Scientist: The target is a DUF4303 domain-containing protein from Gammaproteobacteria, or possibly one domain of it: MSFQKLQQKIVAAGKKAFPAIRAQHPDEQFYFFGLYTSGSYSYVTPTCSTYQGLKEVVEAYQTEAYFAAMPKDELVKSLKWSPCDSPLHTEGEDYFEELDAELLFIDEELDRLYSGKPDEKEVDAFVHQIENCLIQAMKELDAAGVFGTPEERAQVTLGIMMGDQSTEDRIRFVKALNPPDLAEQFVLDQAEF

The starting minibinder is: MYERRIERLRAAVARLEEKLKDPGLSPYFRRAAESDIEQFRKLIVRHQAKAEAERRARRGGGR

Backbone model:
Amino acid sequence: MSFQKLQQKIVAAGKKAFPAIRAQHPDEQFYFFGLYTSGSYSYVTPTCSTYQGLKEVVEAYQTEAYFAAMPKDELVKSLKWSPCDSPLHTEGEDYFEELDAELLFIDEELDRLYSGKPDEKEVDAFVHQIENCLIQAMKELDAAGVFGTPEERAQVTLGIMMGDQSTEDRIRFVKALNPPDLAEQFVLDQAEF
Amino acid sequence: MYERRIERLRAAVARLEEKLKDPGLSPYFRRAAESDIEQFRKLIVRHQAKAEAERRARRGGGR
């Protein structure tokens, strides 16, 4: 099945990318590692966040009057779990470049499923297969120790993120990939101001 | 280097823009594709800025 090959390639890419990212930022404290993709699943790339990067992006936003007037803790919370705002977003993406060929079968099937009048059950079943592929790849990477020592892993949240993602889906992925303690803290961080 | 990353992102944008020309495209896929294009264009701009900063540093440094 093409999903098995895609999973194998994500794991192989992640085994190179995530250790390289960590090695390039030895003085930073990571709090998030993930796969970033899209609602069309046109790419898969790594994403990660550090507290140093969060501070940097908060300061960059505060150069604008609107954000400078915002309470700092509100701005921090709004940026903490926004992968596209991380200075390290897509770092390590070169290792994932060859996945583009493997994603073509997903692209073709989505074109078929969304043509005409889509069958919601058929679409949901296919999307579920894609999601399981990504979840299993992240679980294999976690088991391989690429996200740090046991002490470091306990301070890091794993996720699967995309640009137009519901909070419900974001939480579901975090619950699938993390110990209950980390997942519950993530849920609390999604709270409104 | 950022040039290869920008080329990859531009190819992805071009593919999605071609799909958006299909009048039969579902509202769900259209919205997802439009969101992806917006994110990819932001990344392109970000990579272009870093590439320009690197060029300026090299000329300013004068080796």

What is the site like?

Colleague: The target offers an acidic helical stretch, including Glu93, Asp94, Glu97, Asp100, Asp107 and Asp111, with Tyr114 at its far end. Nearby are its loops from Ser38 to Tyr43 and around Pro87. All structures and binding effects here come from prediction, not laboratory measurement. The starting binder has no reliable placement.

Scientist: What does H47N do, in the binder's second helix?

Colleague: It ranks worse. Neither version docks convincingly, so no contact explains the difference, and His47 stays.

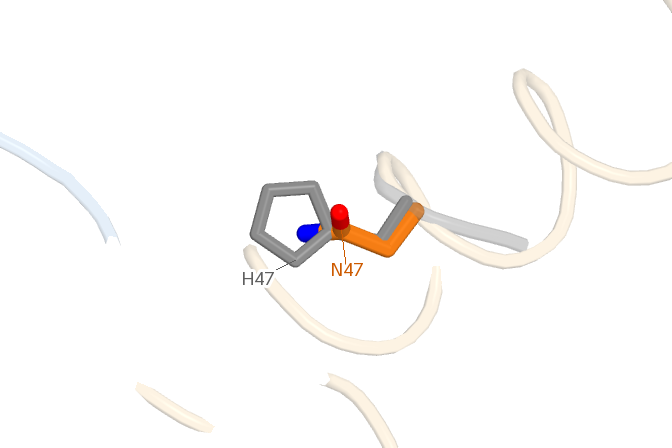
H47N, with the old binder laid onto the new pose, the old side chain gray and the new orange; no target residue (blue in close-ups) is near enough to draw. In every panel, a dashed line is a polar contact in that particular model; the description keeps to bonds found in a majority of the models.

Scientist: And A12L/F29Y, one in each helix?

Colleague: The pair is expected to enhance affinity and becomes the best design so far. A defined pose appears, with Leu12 against the target's Tyr43. Tyr29 rests on the target's Leu110 and Tyr114 and hydrogen-bonds to Asp111, which phenylalanine's side chain cannot do. Either substitution could be responsible.

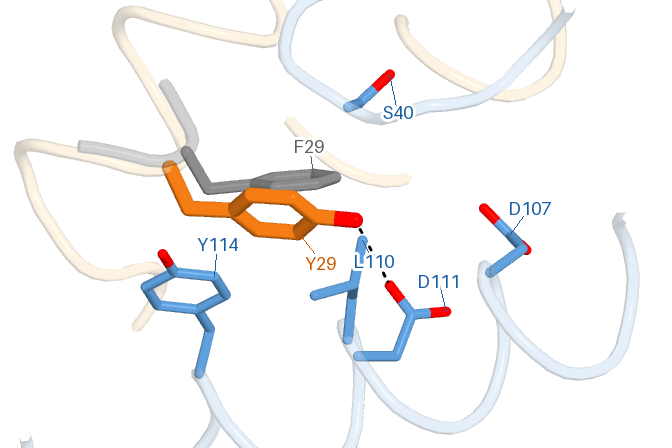
F29Y with target Ser40, Asp107, Leu110, Asp111 and Tyr114.

Scientist: What about L12M/S35P on top of that?

Colleague: Computed binding goes down, so neither is kept. Met12 still meets the target's Tyr43, but Pro35 gives up serine's hydrogen bond to the target's Asp164. Proline may also strain the second helix, though the two substitutions cannot be separated.

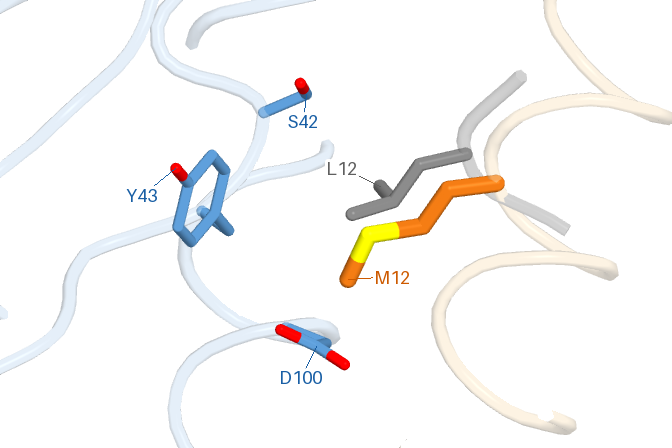
L12M with target Ser42, Tyr43 and Asp100.

Scientist: How does A32I fare, in the second helix?

Colleague: It is predicted to stabilize the complex greatly, and it carries forward. Alanine only grazes the target's Gly39, whereas isoleucine lies against both Gly39 and Ser40. Glycine leaves the backbone exposed, and the larger side chain probably fills the space above it. The binder's Ser26 also gains a backbone hydrogen bond with the target's Tyr114 and contact with Pro118.

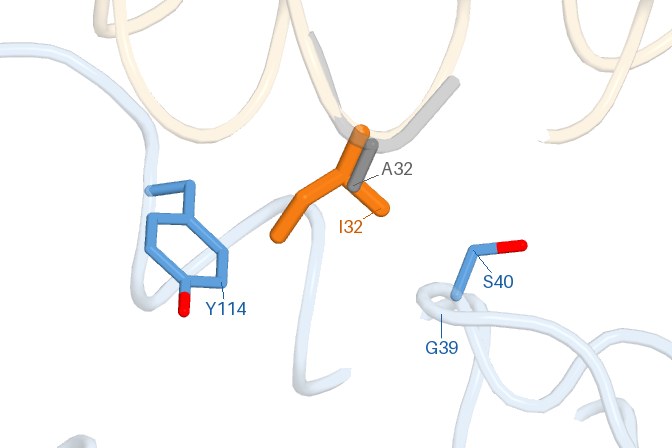
A32I with target Gly39, Ser40 and Tyr114.

Scientist: Next is R15Y/L25M, in the first helix and the connecting loop.

Colleague: That ranks far worse and is dropped. Arg15 forms a salt bridge with the target's Asp107. Tyrosine hydrogen-bonds there and reaches Leu104, but lacks the charge, a plausible cost on an acidic surface. Position 25 makes only glancing contact either way, while the binder's Ser26 loses the target's Pro118.

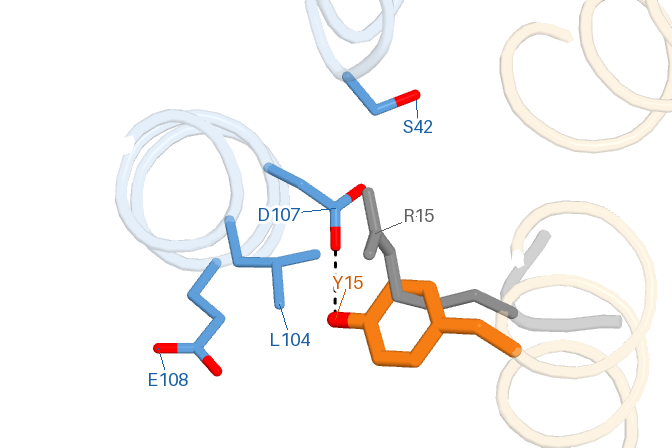
R15Y with target Ser42, Leu104, Asp107 and Glu108.

Scientist: And D36F/R46H, both in the second helix?

Colleague: Computed binding falls sharply, and no dependable pose remains. In the best design so far, Asp36 hydrogen-bonds to the target's Ser38 and Ser40 and the backbone of Gly39 and Ser40. Arg46 bonds to the target's backbone at Cys84, Ser86, Pro87 and His89. Phenylalanine offers no such bonds and histidine has less reach, so either could be to blame.

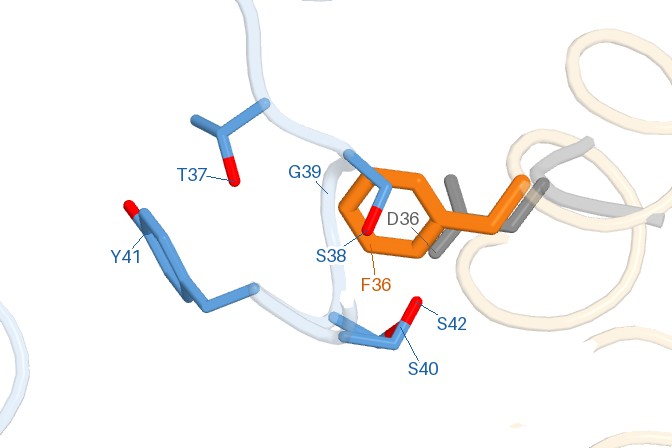
D36F, laid onto the earlier design's pose, with target residues Thr37 through Ser42.

Scientist: What happens with R15Y/R46F?

Colleague: This step is expected to reduce affinity severely. Tyr15 again trades the salt bridge with the target's Asp107 for a hydrogen bond and packing. Phe46 leans on the target's His89 but cannot donate hydrogen bonds to the loop's carbonyls. Both arginines stay, though their separate worth is unknown.

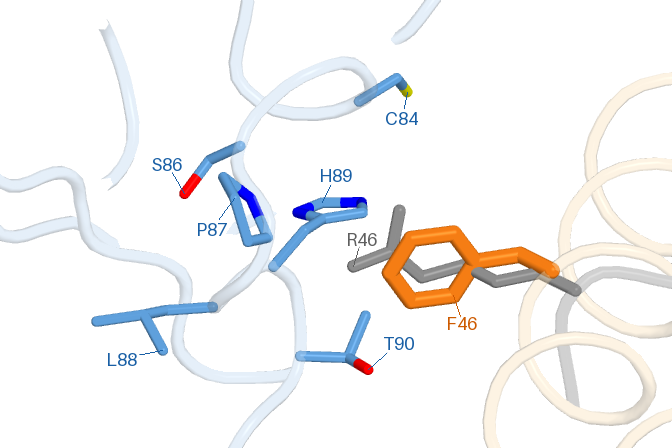
R46F with target Cys84 and Ser86 through Thr90.

Scientist: How about R8E/R15F/K50L, across both helices?

Colleague: Together they are predicted to destabilize the complex badly, leaving its pose uncertain. Arg8 normally lies along the target's Glu97 and pairs with Asp100, so glutamate there probably meets repulsion. Phe15 cannot pair with the target's Asp107, while Lys50 only brushes its Pro87 and His89 to begin with. The combined loss of positive charge is a likely cause.

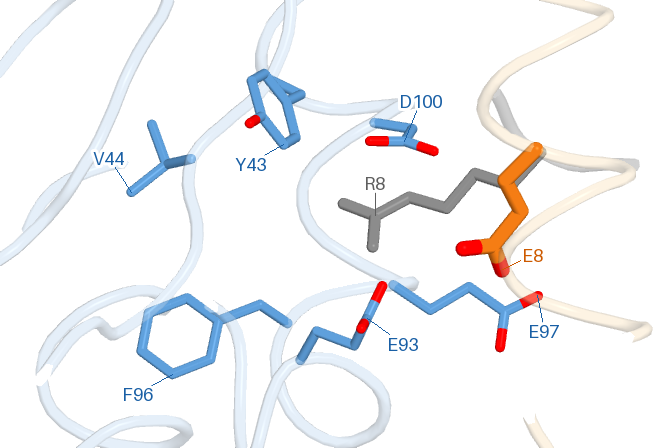
R8E, laid onto the earlier design's pose, with target Tyr43, Val44, Glu93, Phe96, Glu97 and Asp100.

Scientist: And D22L/S26R/L43E, in the loop and second helix?

Colleague: The ranking is much worse. Position 22 has no lasting contact in either form. Arg26 bonds to the backbone of the target's Gly116, replacing serine's contacts with Tyr114 and Pro118. The binder's Glu43 keeps leucine's contact with the target's Tyr43 and adds a hydrogen bond, but placing a charge at this packing position may be costly.

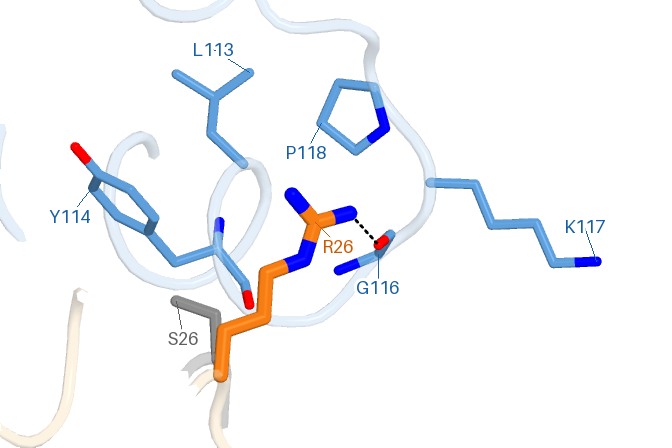
S26R with target Leu113, Tyr114, Gly116, Lys117 and Pro118.

Scientist: What does I32N do alone?

Colleague: Computed binding drops steeply, so Ile32 stays. Asparagine hardly reaches the target's Gly39 and no longer rests on Ser40. With alanine also doing poorly, this suggests the position needs hydrophobic bulk.

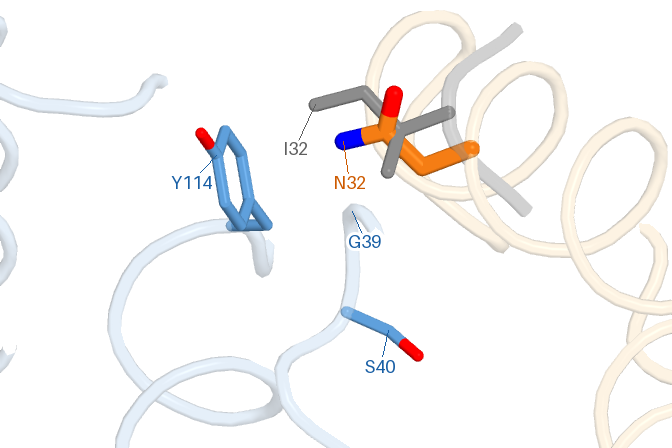
I32N with target Gly39, Ser40 and Tyr114.

Scientist: And K19R, in the first helix?

Colleague: It is expected to reduce affinity and is not adopted. Lysine forms salt bridges with both the target's Asp107 and Asp111, while arginine keeps only Asp111. The charge is the same, so its placement probably matters.

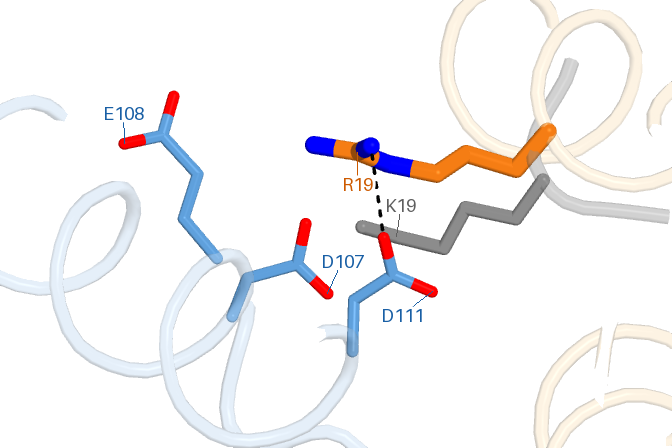
K19R with target Asp107, Glu108 and Asp111.

Scientist: What about R4S/S26V, in the first helix and loop?

Colleague: Computed binding is about level, and the best design so far stands. Ser4 gives up arginine's salt bridge with the target's Glu97. Val26 sits against the target's Tyr114 and Pro118 without serine's backbone hydrogen bond. The effects may cancel, or both may be small.

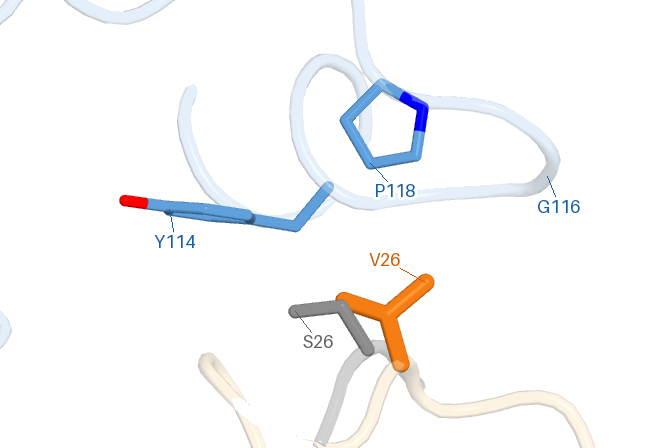
S26V with target Tyr114, Gly116 and Pro118.

Scientist: Then R5N/L16S/Y28E, spread over both helices?

Colleague: This ranks better, and all three enter the best design so far. Asn5 replaces arginine's salt bridge to the target's Asp94 with hydrogen bonds to Glu93 and Asp94. Ser16 sheds leucine's faint contact with the target's Ser40, and Glu28 lies on Tyr114 as tyrosine does. The binder's Tyr29 now bonds to the side chain and backbone of the target's Asp111, while Ser26 loses its backbone bond. No substitution can take sole credit.

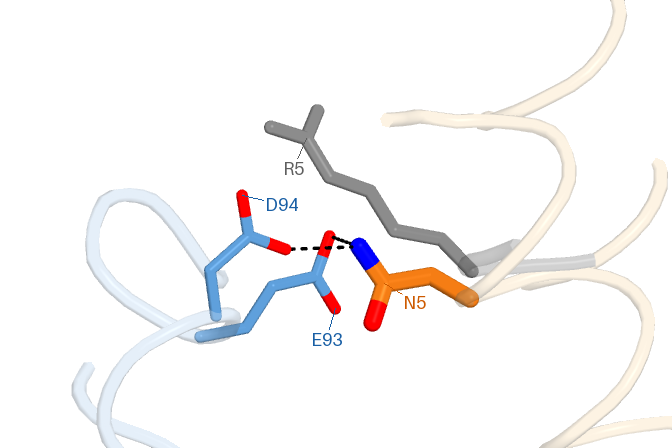
R5N with target Glu93 and Asp94.

Scientist: How does S26W do in that design's loop?

Colleague: It ranks about the same, so serine remains. Tryptophan extends the contact from the target's Pro118 to Tyr114 and Lys117, but the binder's Glu28 loses Tyr114. One contact may simply replace another.

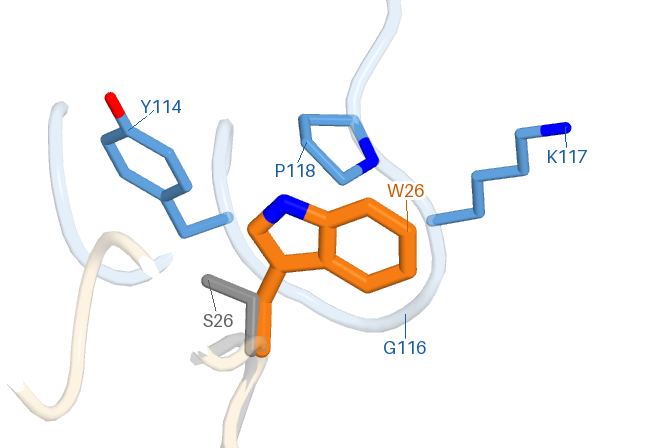
S26W with target Tyr114, Gly116, Lys117 and Pro118.

Scientist: What does H47N do in this background?

Colleague: It is predicted to destabilize the complex, and histidine stays. His47 both packs against and hydrogen-bonds to the target's Glu93, which the smaller asparagine scarcely reaches. The binder's Asn5 and Lys50 also lose bonds to the target's Asp94 and Pro87, so the ring may steady this whole end.

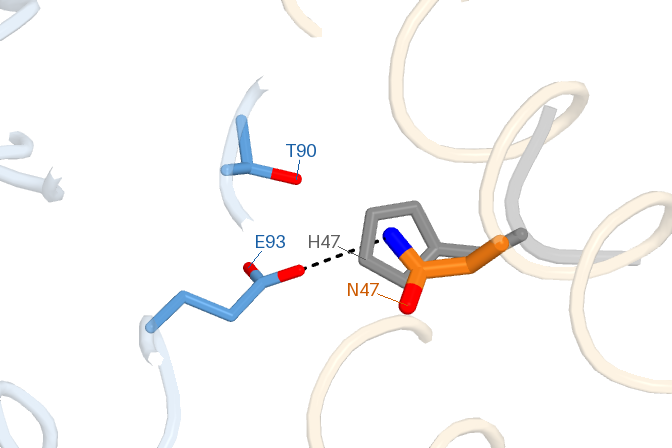
H47N with target Thr90 and Glu93.

Scientist: And K19R in this background?

Colleague: Computed binding is essentially unchanged, and lysine is retained. Here arginine keeps the salt bridges to both the target's Asp107 and Asp111. That fits the idea that reaching both matters more than which basic residue does it.

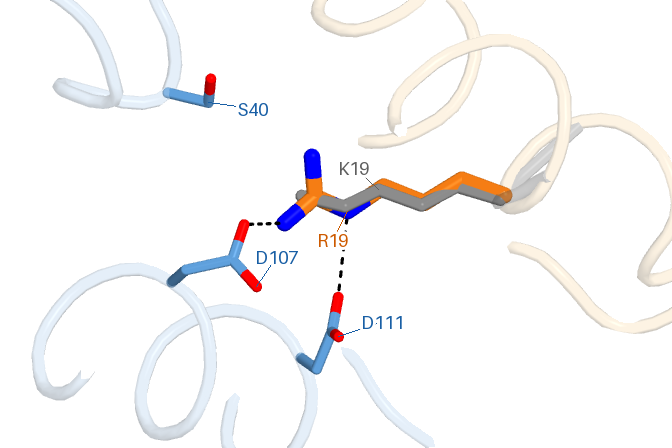
K19R with target Ser40, Asp107 and Asp111.

Scientist: Which design is best overall?

Colleague: The one carrying R5N/A12L/L16S/Y28E/F29Y/A32I, which ranks far better than the start and has a confidently predicted interface: MYERNIERLRALVARSEEKLKDPGLSPEYRRIAESDIEQFRKLIVRHQAKAEAERRARRGGGR

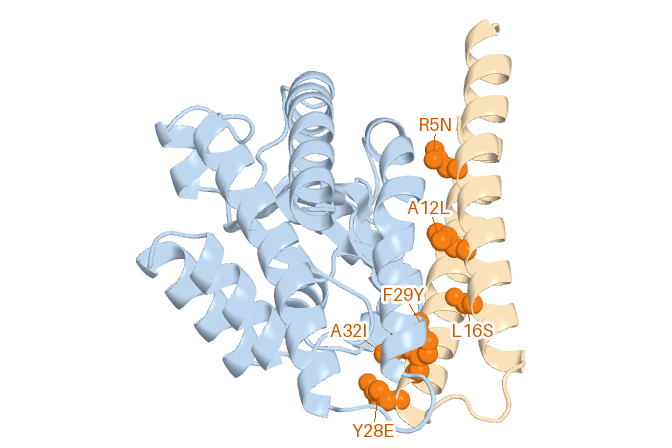
The final complex, with the target pale blue, the binder pale orange and side chains that differ from the start as orange spheres.

Scientist: So what does this target want from a binder?

Colleague: The predictions favor positive charge along the first helix, with Arg8 facing the target's Asp100, Arg15 its Asp107, and Lys19 both Asp107 and Asp111. They favor hydrophobic packing beside that, most clearly Ile32 over the target's Gly39 and Ser40. Leu9, Leu12, Phe40 and Leu43 gather on the target's Tyr43, and Tyr29 combines packing on its Leu110 and Tyr114 with bonding to Asp111.

They also favor polar anchors on the second helix: Asp36 at the target's Gly39 and Ser40, Arg46 at the backbone around its Pro87, and His47 at its Glu93. Support for Arg8, Arg15, Asp36 and Arg46 comes only from combined substitutions.

They disfavor small or polar residues at binder position 32, asparagine at 47, and probably proline at 35, aromatics in place of the charged anchors, or acid at 8. Extra bulk at 26 brings no predicted benefit.